The target was a VapC family toxin from a type II toxin-antitoxin system of an Omnitrophica bacterium.

Target sequence: MGIFEMNGYLLDTHIRIWYLYGSDRITEQTKTIMESTSSDCWISPISVREIGVLTMKGKITLESDLRDWVERTLSILPLRIAPLNLEISIRSCEIDLATGDPADHIILATAEVLDLHLITADQALLEQKYVKALF

Starting nanobody binder (numbered sequentially along the chain): QVQLQESGGGLVQAGGSLRLSCAASGTTIGSSIMGWYRQAPGKQREWVAGISSSGRTGYADFVKGRFTISRDNAKNTVFLQMNSLKPEDTAVYYCNRLRLYVNDRSVPWGKGTQVTVSS

Co-folded model of the target and the binder:
């Protein structure tokens, strides 16, 4: 057996949340990918910030403060942490995406720069042509 | 409505063992990530251990291999096996499921089960 190519996937914020919370909104395809030993799953630090903002706005409530919540959930369901570097930051401003949401721009740029597929339920992210996106 | 009941606590000497149980009623918990938490007097509640629906486990650093979380979905129950107990482990222990709470709803906590480790 030679070296196997791992399939790399960047999860958007909602996918991470739905999977962690056992939501029926997550598809069976997405669950299969996330549970496969041949999948290499990533999250952007911007998704962690998005979760924190939702908490600050009262849109969601976490069982603990954000730092504990992140450490705990990564311990149970580890993901690789994508960098938020200069190249990704610049590229996020160059991408033409219908949404004005800065987090979506960063997530898309992260997937493109790292050559990852994007797992998302967001229609704008599913319809863009920069990376393969699926749900 | 889901209800979680913690049991198995007690008084134990340092170096001893206890097995905590978290029994769920009102729905199955097999699809949920479950966790154990503890709160010592005058301290904030802290996470101890967690277990995913597929059986992956995670532990706080202070556990250092002494505790094991497990689940038995047929019994709708989660366990915490606590070995090599130290006086610092004295606390009320709670279980909870990882759930999305929206629109400023607070996280519901049960009564917990007291663990007291004497030196």
């Amino acid at each position: 057996m030679g070296i196997f190519e791992m399939n790399g996937y960047l999860l958007d914020t909602h996918i991470r949340i739905w999977y962690l919370y056992g939501s029926d909104r997550i598809t069976e395809q997405t669950k299969t990918i996330m549970e496969s030993t041949s999948s290499d799953c990533w999250i952007s630090p911007i998704s962690v910030r998005e979760i924190g903002v939702l908490t600050m706005k009262g849109k969601i409530t976490l069982e603990s403060d954000l730092r504990d919540w992140v450490e705990r959930t990564l311990s149970i369901l580890p993901l690789r942490i994508a960098p938020l570097n200069l190249e990704i930051s610049i590229r996020s401003c160059e991408i033409d995406l219908a949404t004005g949401d800065p987090a979506d721009h960063i997530i898309l740029a992260t997937a493109e720069v790292l050559d990852l597929h994007l797992i998302t339920a967001d229609q704008a992210l599913l319809e863009q042509k920069y990376v393969k996106a699926l749900f | 409505q889901v209800q979680l009941q913690e049991s198995g606590g007690g008084l134990v000497q340092a170096g001893g063992s206890l097995r905590l149980s978290c029994a769920a009623s009102g729905t199955t918990i097999g699809s949920s990530i479950m966790g154990w938490y503890r709160q010592a007097p005058g301290k904030q509640r802290e996470w101890v251990a967690g277990i995913s629906s597929s059986g992956r486990t995670g532990y706080a650093d202070f556990v250092k291999g002494r505790f094991t979380i497990s689940r038995d979905n047929a019994k709708n129950t989660v366990f915490l096996q606590m070995n090599s107990l130290k006086p610092e482990d004295t606390a009320v222990y709670y279980c909870n499921r990882l759930r999305l709470y929206v629109n400023d709803r607070s996280v519901p906590w049960g009564k917990g089960t007291q663990v007291t480790v004497s030196s």

None of these binders was made or assayed, and all structures and effects on binding are computed predictions.

The first design, Ser31→Asn/Arg99→Gly/Val107→Ile, ranked higher than the start and became the running best. In CDR1, Asn31 settled against target Gly22 and hydrogen-bonded to target Lys31. In CDR3, Gly99 formed a main-chain hydrogen bond with the backbone of target Glu63 and also bonded to target Trp69, while Ile107 lost the valine's contact with Glu63. Glycine's flexibility may have let the loop lie closer, although no change was isolated.

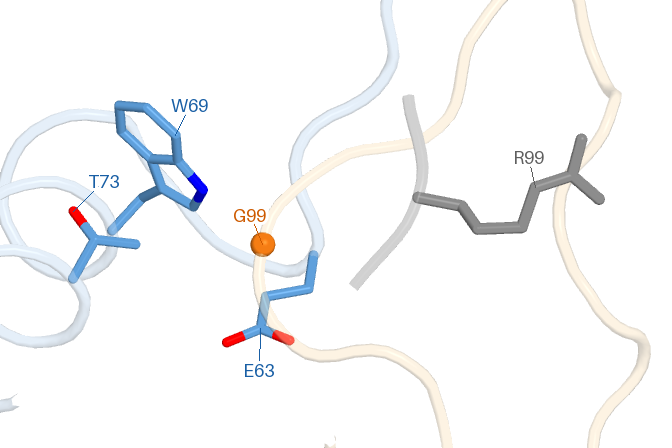
Arg99→Gly near target Glu63, Trp69 and Thr73, with the old binder laid onto the new pose (old side chain gray, new orange, target residues blue). The close-ups each come from a single predicted structure, whose polar contacts are dashed; some don't hold up in repeat predictions, and the text doesn't count them.

With Ser52→Ala/Val102→Leu/Arg105→Glu, the binder was more likely to bind, by the model, and these changes were carried forward. Ala52 in CDR2 still rested on target Leu77, and Leu102 in CDR3 on target Tyr21. Glu105 hydrogen-bonded to Tyr21, which the arginine had only grazed. A carboxylate is a good partner for a tyrosine hydroxyl, making this a plausible contributor.

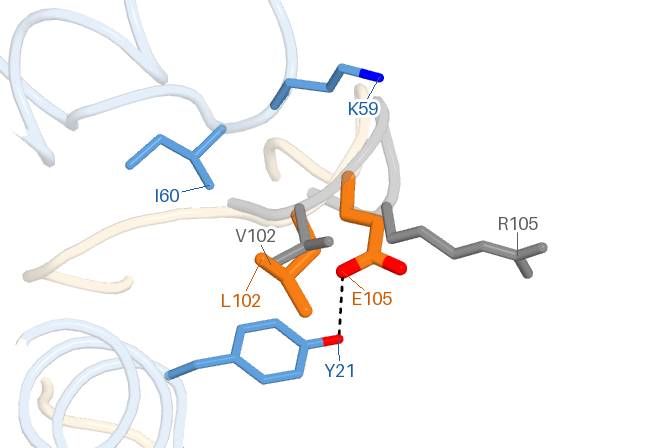
Val102→Leu and Arg105→Glu beside target Tyr21, Lys59 and Ile60.

Ile33→Val/Leu100→Phe/Tyr101→Gly ranked lower than the running best and was dropped. Val33 added contacts with target Leu20 and Ile76, and Phe100 occupied the leucine's hydrophobic site among target Ile17, Leu20, Tyr21, Leu62 and Trp69. Gly101 kept the backbone bond to target Thr61 but had no ring to lay over Thr61 and Glu63, a loss that may have outweighed the gains.

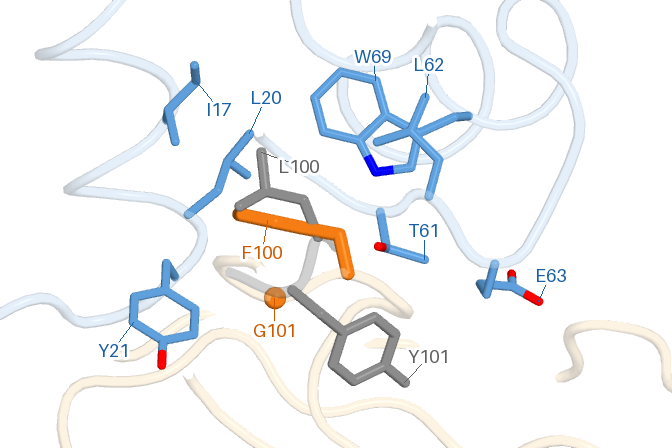
Leu100→Phe and Tyr101→Gly among target Ile17, Leu20, Tyr21, Thr61, Leu62, Glu63 and Trp69.

Asn31→His/Leu98→Gly/Leu102→Gly ranked far lower, and the complex could not be modelled with confidence. Leu98 had lain against target Glu63 and Ile76, and Leu102 against target Tyr21. Replacing both with glycine presumably removed hydrophobic anchors and loosened CDR3, whereas position 31 had been only marginally involved.

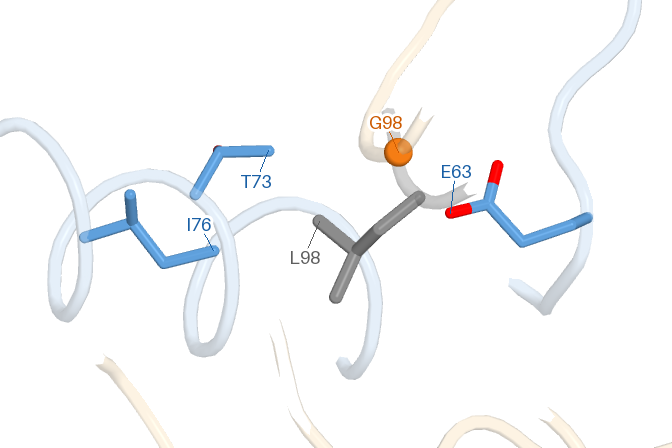
Leu98→Gly with target Glu63, Thr73 and Ile76.

The single change Tyr101→Arg left the binder less likely to bind, by the model. Arginine preserved the backbone bond and packing with target Thr61, but lost target Glu63 and formed no salt bridge to it. New hydrogen bonds elsewhere did not compensate, suggesting that a flat ring suited this surface better than a flexible, charged chain.

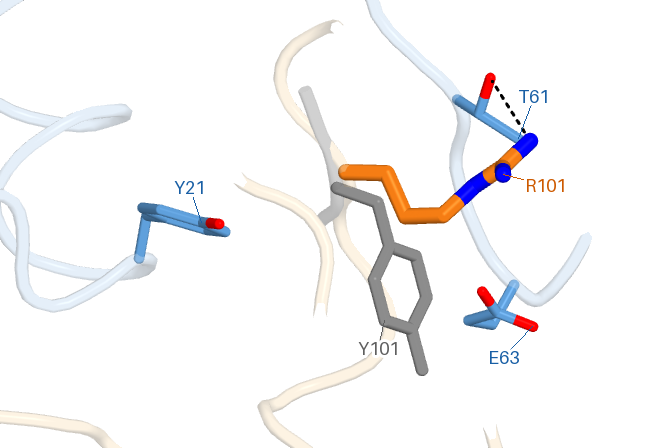
Tyr101→Arg beside target Tyr21, Thr61 and Glu63.

Ala52→Ile/Ser54→Ile/Leu102→Tyr also ranked below the running best. Ile54 gained contact with target Glu35, and Tyr102 reached target Ile60 as well as Tyr21. Ile52, however, only brushed target Leu77, where alanine had sat firmly. A branched side chain may have fitted poorly there, though its effect could not be separated from the others.

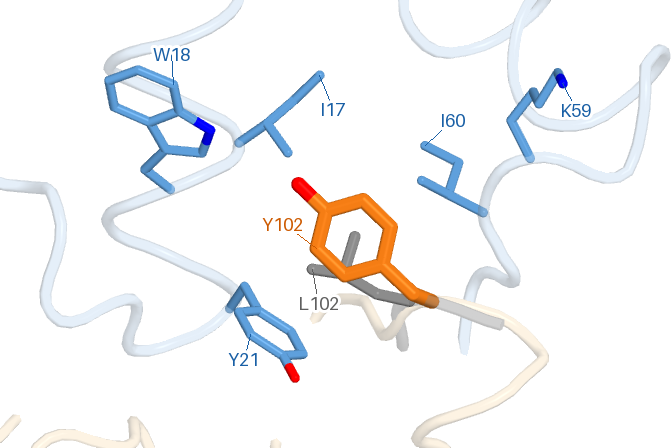
Leu102→Tyr near target Ile17, Trp18, Tyr21, Lys59 and Ile60.

Ser54→Leu left the ranking essentially unchanged and was not adopted. The serine had scarcely met the target, whereas leucine lay against target Lys31, Thr32 and Glu35. Meanwhile, binder Gly99 lost its bond to the backbone of target Glu63. Either the effects cancelled, or covering this polar patch was worth little.

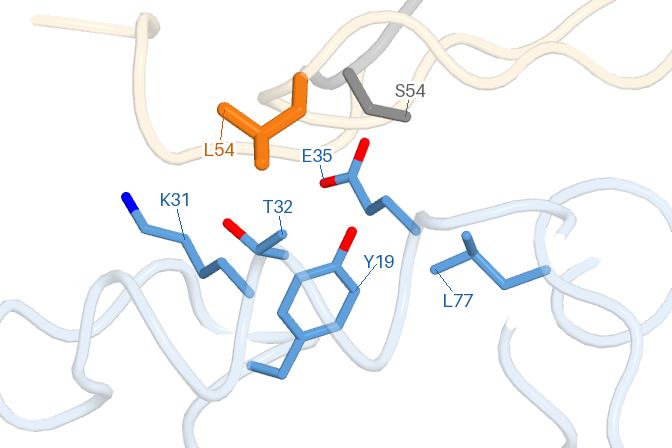
Ser54→Leu with target Tyr19, Lys31, Thr32, Glu35 and Leu77.

By the model, Ala52→Tyr/Arg56→Val/Tyr101→Gln was far less likely to bind. Tyr52 made ample contact with target Tyr19, Ile76 and Leu77. Yet Val56 gave up the arginine's hydrogen bond to the Ile76 backbone and its packing on target Leu77 and Pro78, and Gln101 retained only the backbone bond to target Thr61. Weakening CDR2 and CDR3 contacts together could explain the large fall.

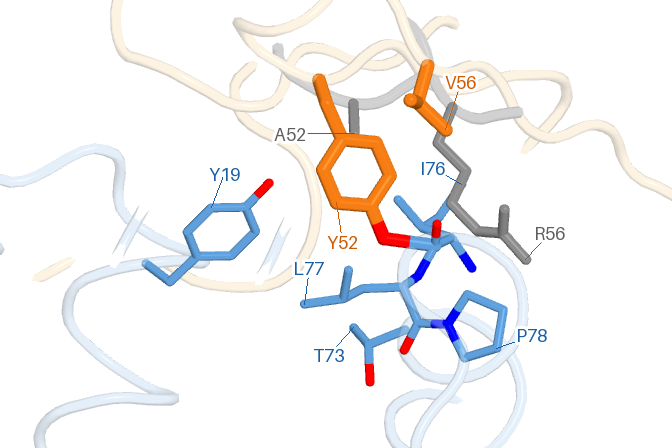
Ala52→Tyr and Arg56→Val near target Tyr19, Thr73, Ile76, Leu77 and Pro78.

Ser54→Arg/Thr57→His/Tyr59→Glu ranked about level with the running best, which was retained. Arg54 formed a salt bridge with target Glu28 and hydrogen bonds with target Thr32 and Glu35, while positions 57 and 59 remained peripheral. As with leucine, added contacts at position 54 brought no net benefit, perhaps because exposed polar residues are already well satisfied by water.

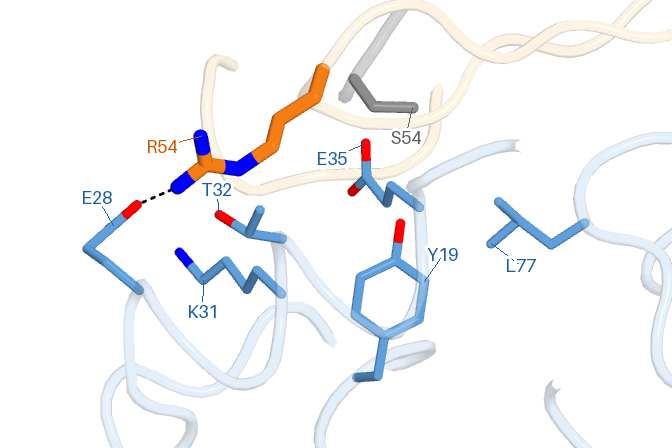
Ser54→Arg with target Tyr19, Glu28, Lys31, Thr32, Glu35 and Leu77.

Gly58→Pro, in the binder's CDR2, ranked lower. Proline pressed on target Ser75 and Ile76, which glycine had hardly touched, but binder Ala52 lost target Leu77, and binder Gly99 and Tyr101 lost contacts with target Glu63 and Thr61, respectively. The added bulk appeared to shift the binder on its site.

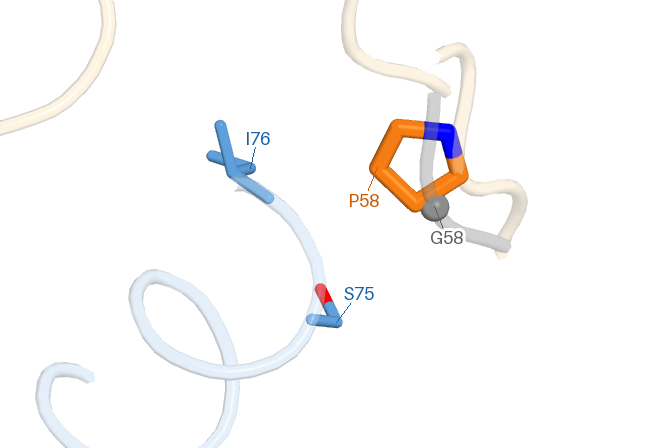
Gly58→Pro against target Ser75 and Ile76.

The model judged Asn31→Phe/Gly50→Asp/Tyr101→Trp less likely to bind than the running best. Phe31 spread over target Tyr19, Gly22, Ile26 and Lys31, and Trp101 reproduced the tyrosine's contacts. Asp50, however, put a charge against hydrophobic target Ile76, and binder Leu98 lost that residue. The cost of shielding a carboxylate from water was a plausible, though unisolated, cause.

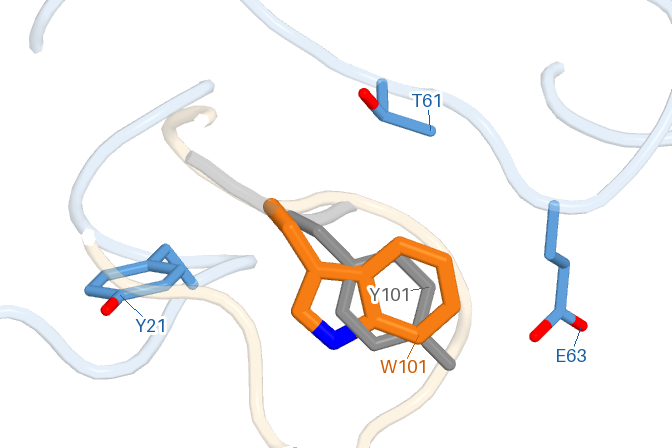
Tyr101→Trp beside target Tyr21, Thr61 and Glu63.

Ser32→Tyr ranked higher and became the running best. Neither side chain at this CDR1 position made steady contact with the target, so direct contacts did not explain the gain. Elsewhere, binder Arg97 acquired a hydrogen bond to the backbone of target Tyr21, and binder Glu105 packed against the same residue. The new tyrosine may have helped indirectly by supporting CDR3.

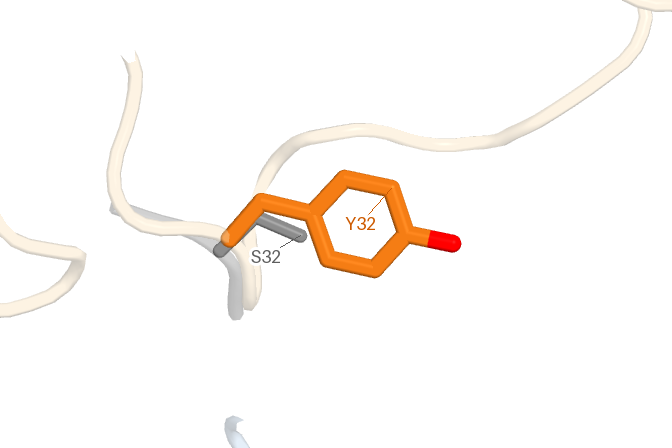
Ser32→Tyr, with no target residue close enough to be drawn.

Against this design, Tyr59→Ile/Arg97→Lys/Leu102→Val ranked lower. Ile59 stayed marginal, Lys97 kept the bond to the backbone of target Tyr21, and Val102 still touched that residue. The changed positions thus offered little explanation, but binder Gly99 lost its backbone bond to target Glu63 and binder Tyr101 its packing on target Thr61, hinting at a less well seated CDR3.

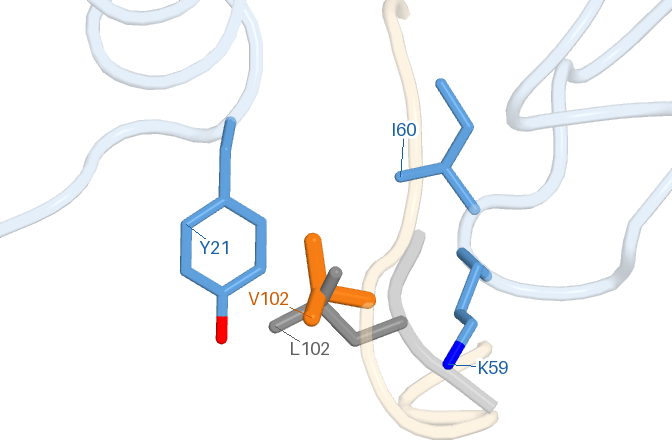
Leu102→Val near target Tyr21, Lys59 and Ile60.

Gly58→Met made binding less likely, by the model. Like proline, methionine lay on target Ser75 and Ile76 at its neighbors' expense: binder Trp47 lost Ile76, and binder Ala52 and Arg56 lost target Leu77. Two quite different replacements ranking lower suggested that this position had little room for a side chain.

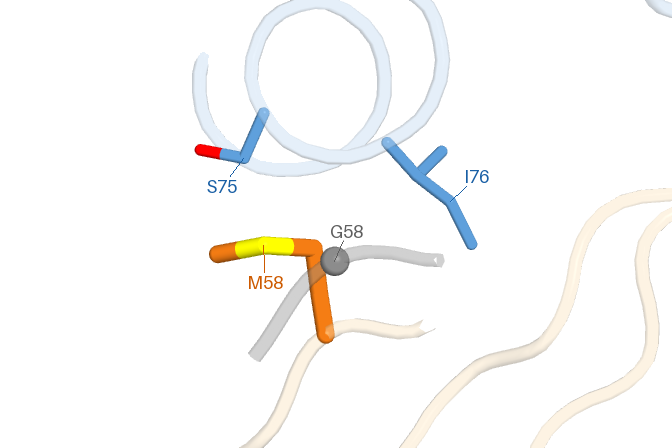
Gly58→Met against target Ser75 and Ile76.

Leu98→Arg/Tyr101→Phe/Glu105→Ser ranked far below the running best and yielded no reliable model of the complex. The changes put a charge where leucine had met target Ile76, removed the hydroxyl at position 101, and shortened the side chain that had bonded to target Tyr21. Both designs that could not be placed confidently lacked Leu98, which implicated it without isolating it.

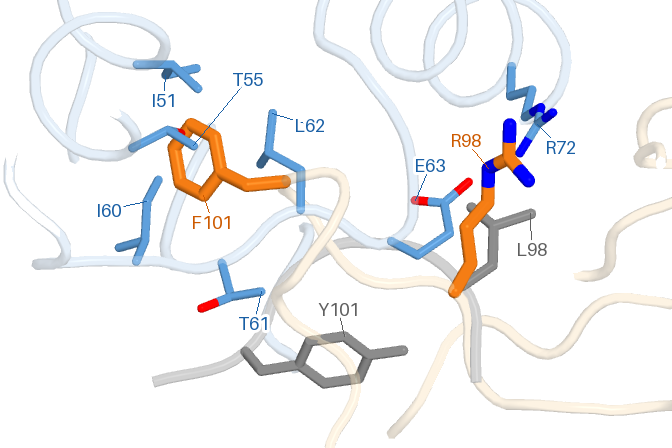
Leu98→Arg and Tyr101→Phe, with the variant laid onto the earlier design's pose, near target Ile51, Thr55, Ile60, Thr61, Leu62, Glu63 and Arg72.

The best design overall carried Ser31→Asn/Ser32→Tyr/Ser52→Ala/Arg99→Gly/Val102→Leu/Arg105→Glu/Val107→Ile. It ranked far higher than the start, and its interface was predicted with confidence.

Final sequence: QVQLQESGGGLVQAGGSLRLSCAASGTTIGNYIMGWYRQAPGKQREWVAGIASSGRTGYADFVKGRFTISRDNAKNTVFLQMNSLKPEDTAVYYCNRLGLYLNDESIPWGKGTQVTVSS

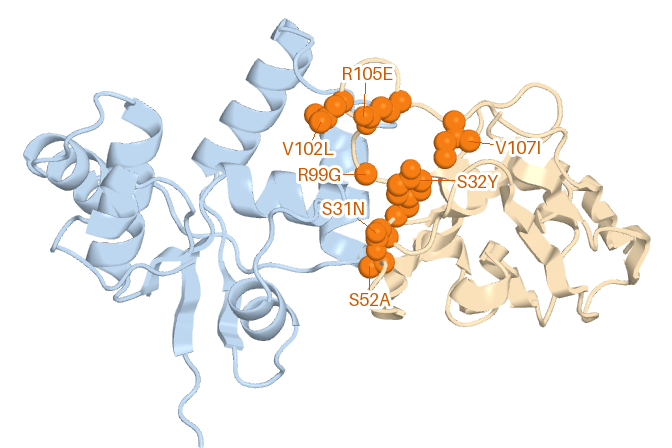
The whole final complex, with the target pale blue, the binder pale orange and side chains that differ from the start as orange spheres.

The predictions favored a binder whose CDR3 combined hydrophobic anchors with backbone pairing. Its Leu98 covered target Glu63 and Ile76, its Leu100 sat among target Ile17, Leu20, Tyr21 and Leu62, and its Gly99 and Tyr101 bonded to the main chain at target Glu63 and Thr61, with the aromatic ring adding packing. Target Tyr21 was engaged by binder Leu102 and the hydrogen-bonding Arg97 and Glu105, perhaps aided indirectly by binder Tyr32. Outside CDR3, binder Ile33 met target Leu20, framework Trp47 met target Arg72 and Ile76, and a small Ala52 and a long Arg56 shared target Leu77.

The predictions argued against a side chain at binder position 58 and against arginine in place of Tyr101. Less directly, they disfavored losing Leu98 or Arg56, enlarging Ala52, and placing a charge at position 50. Extra contacts from position 54 brought no predicted gain, and new packing was generally unrewarded when it displaced existing contacts.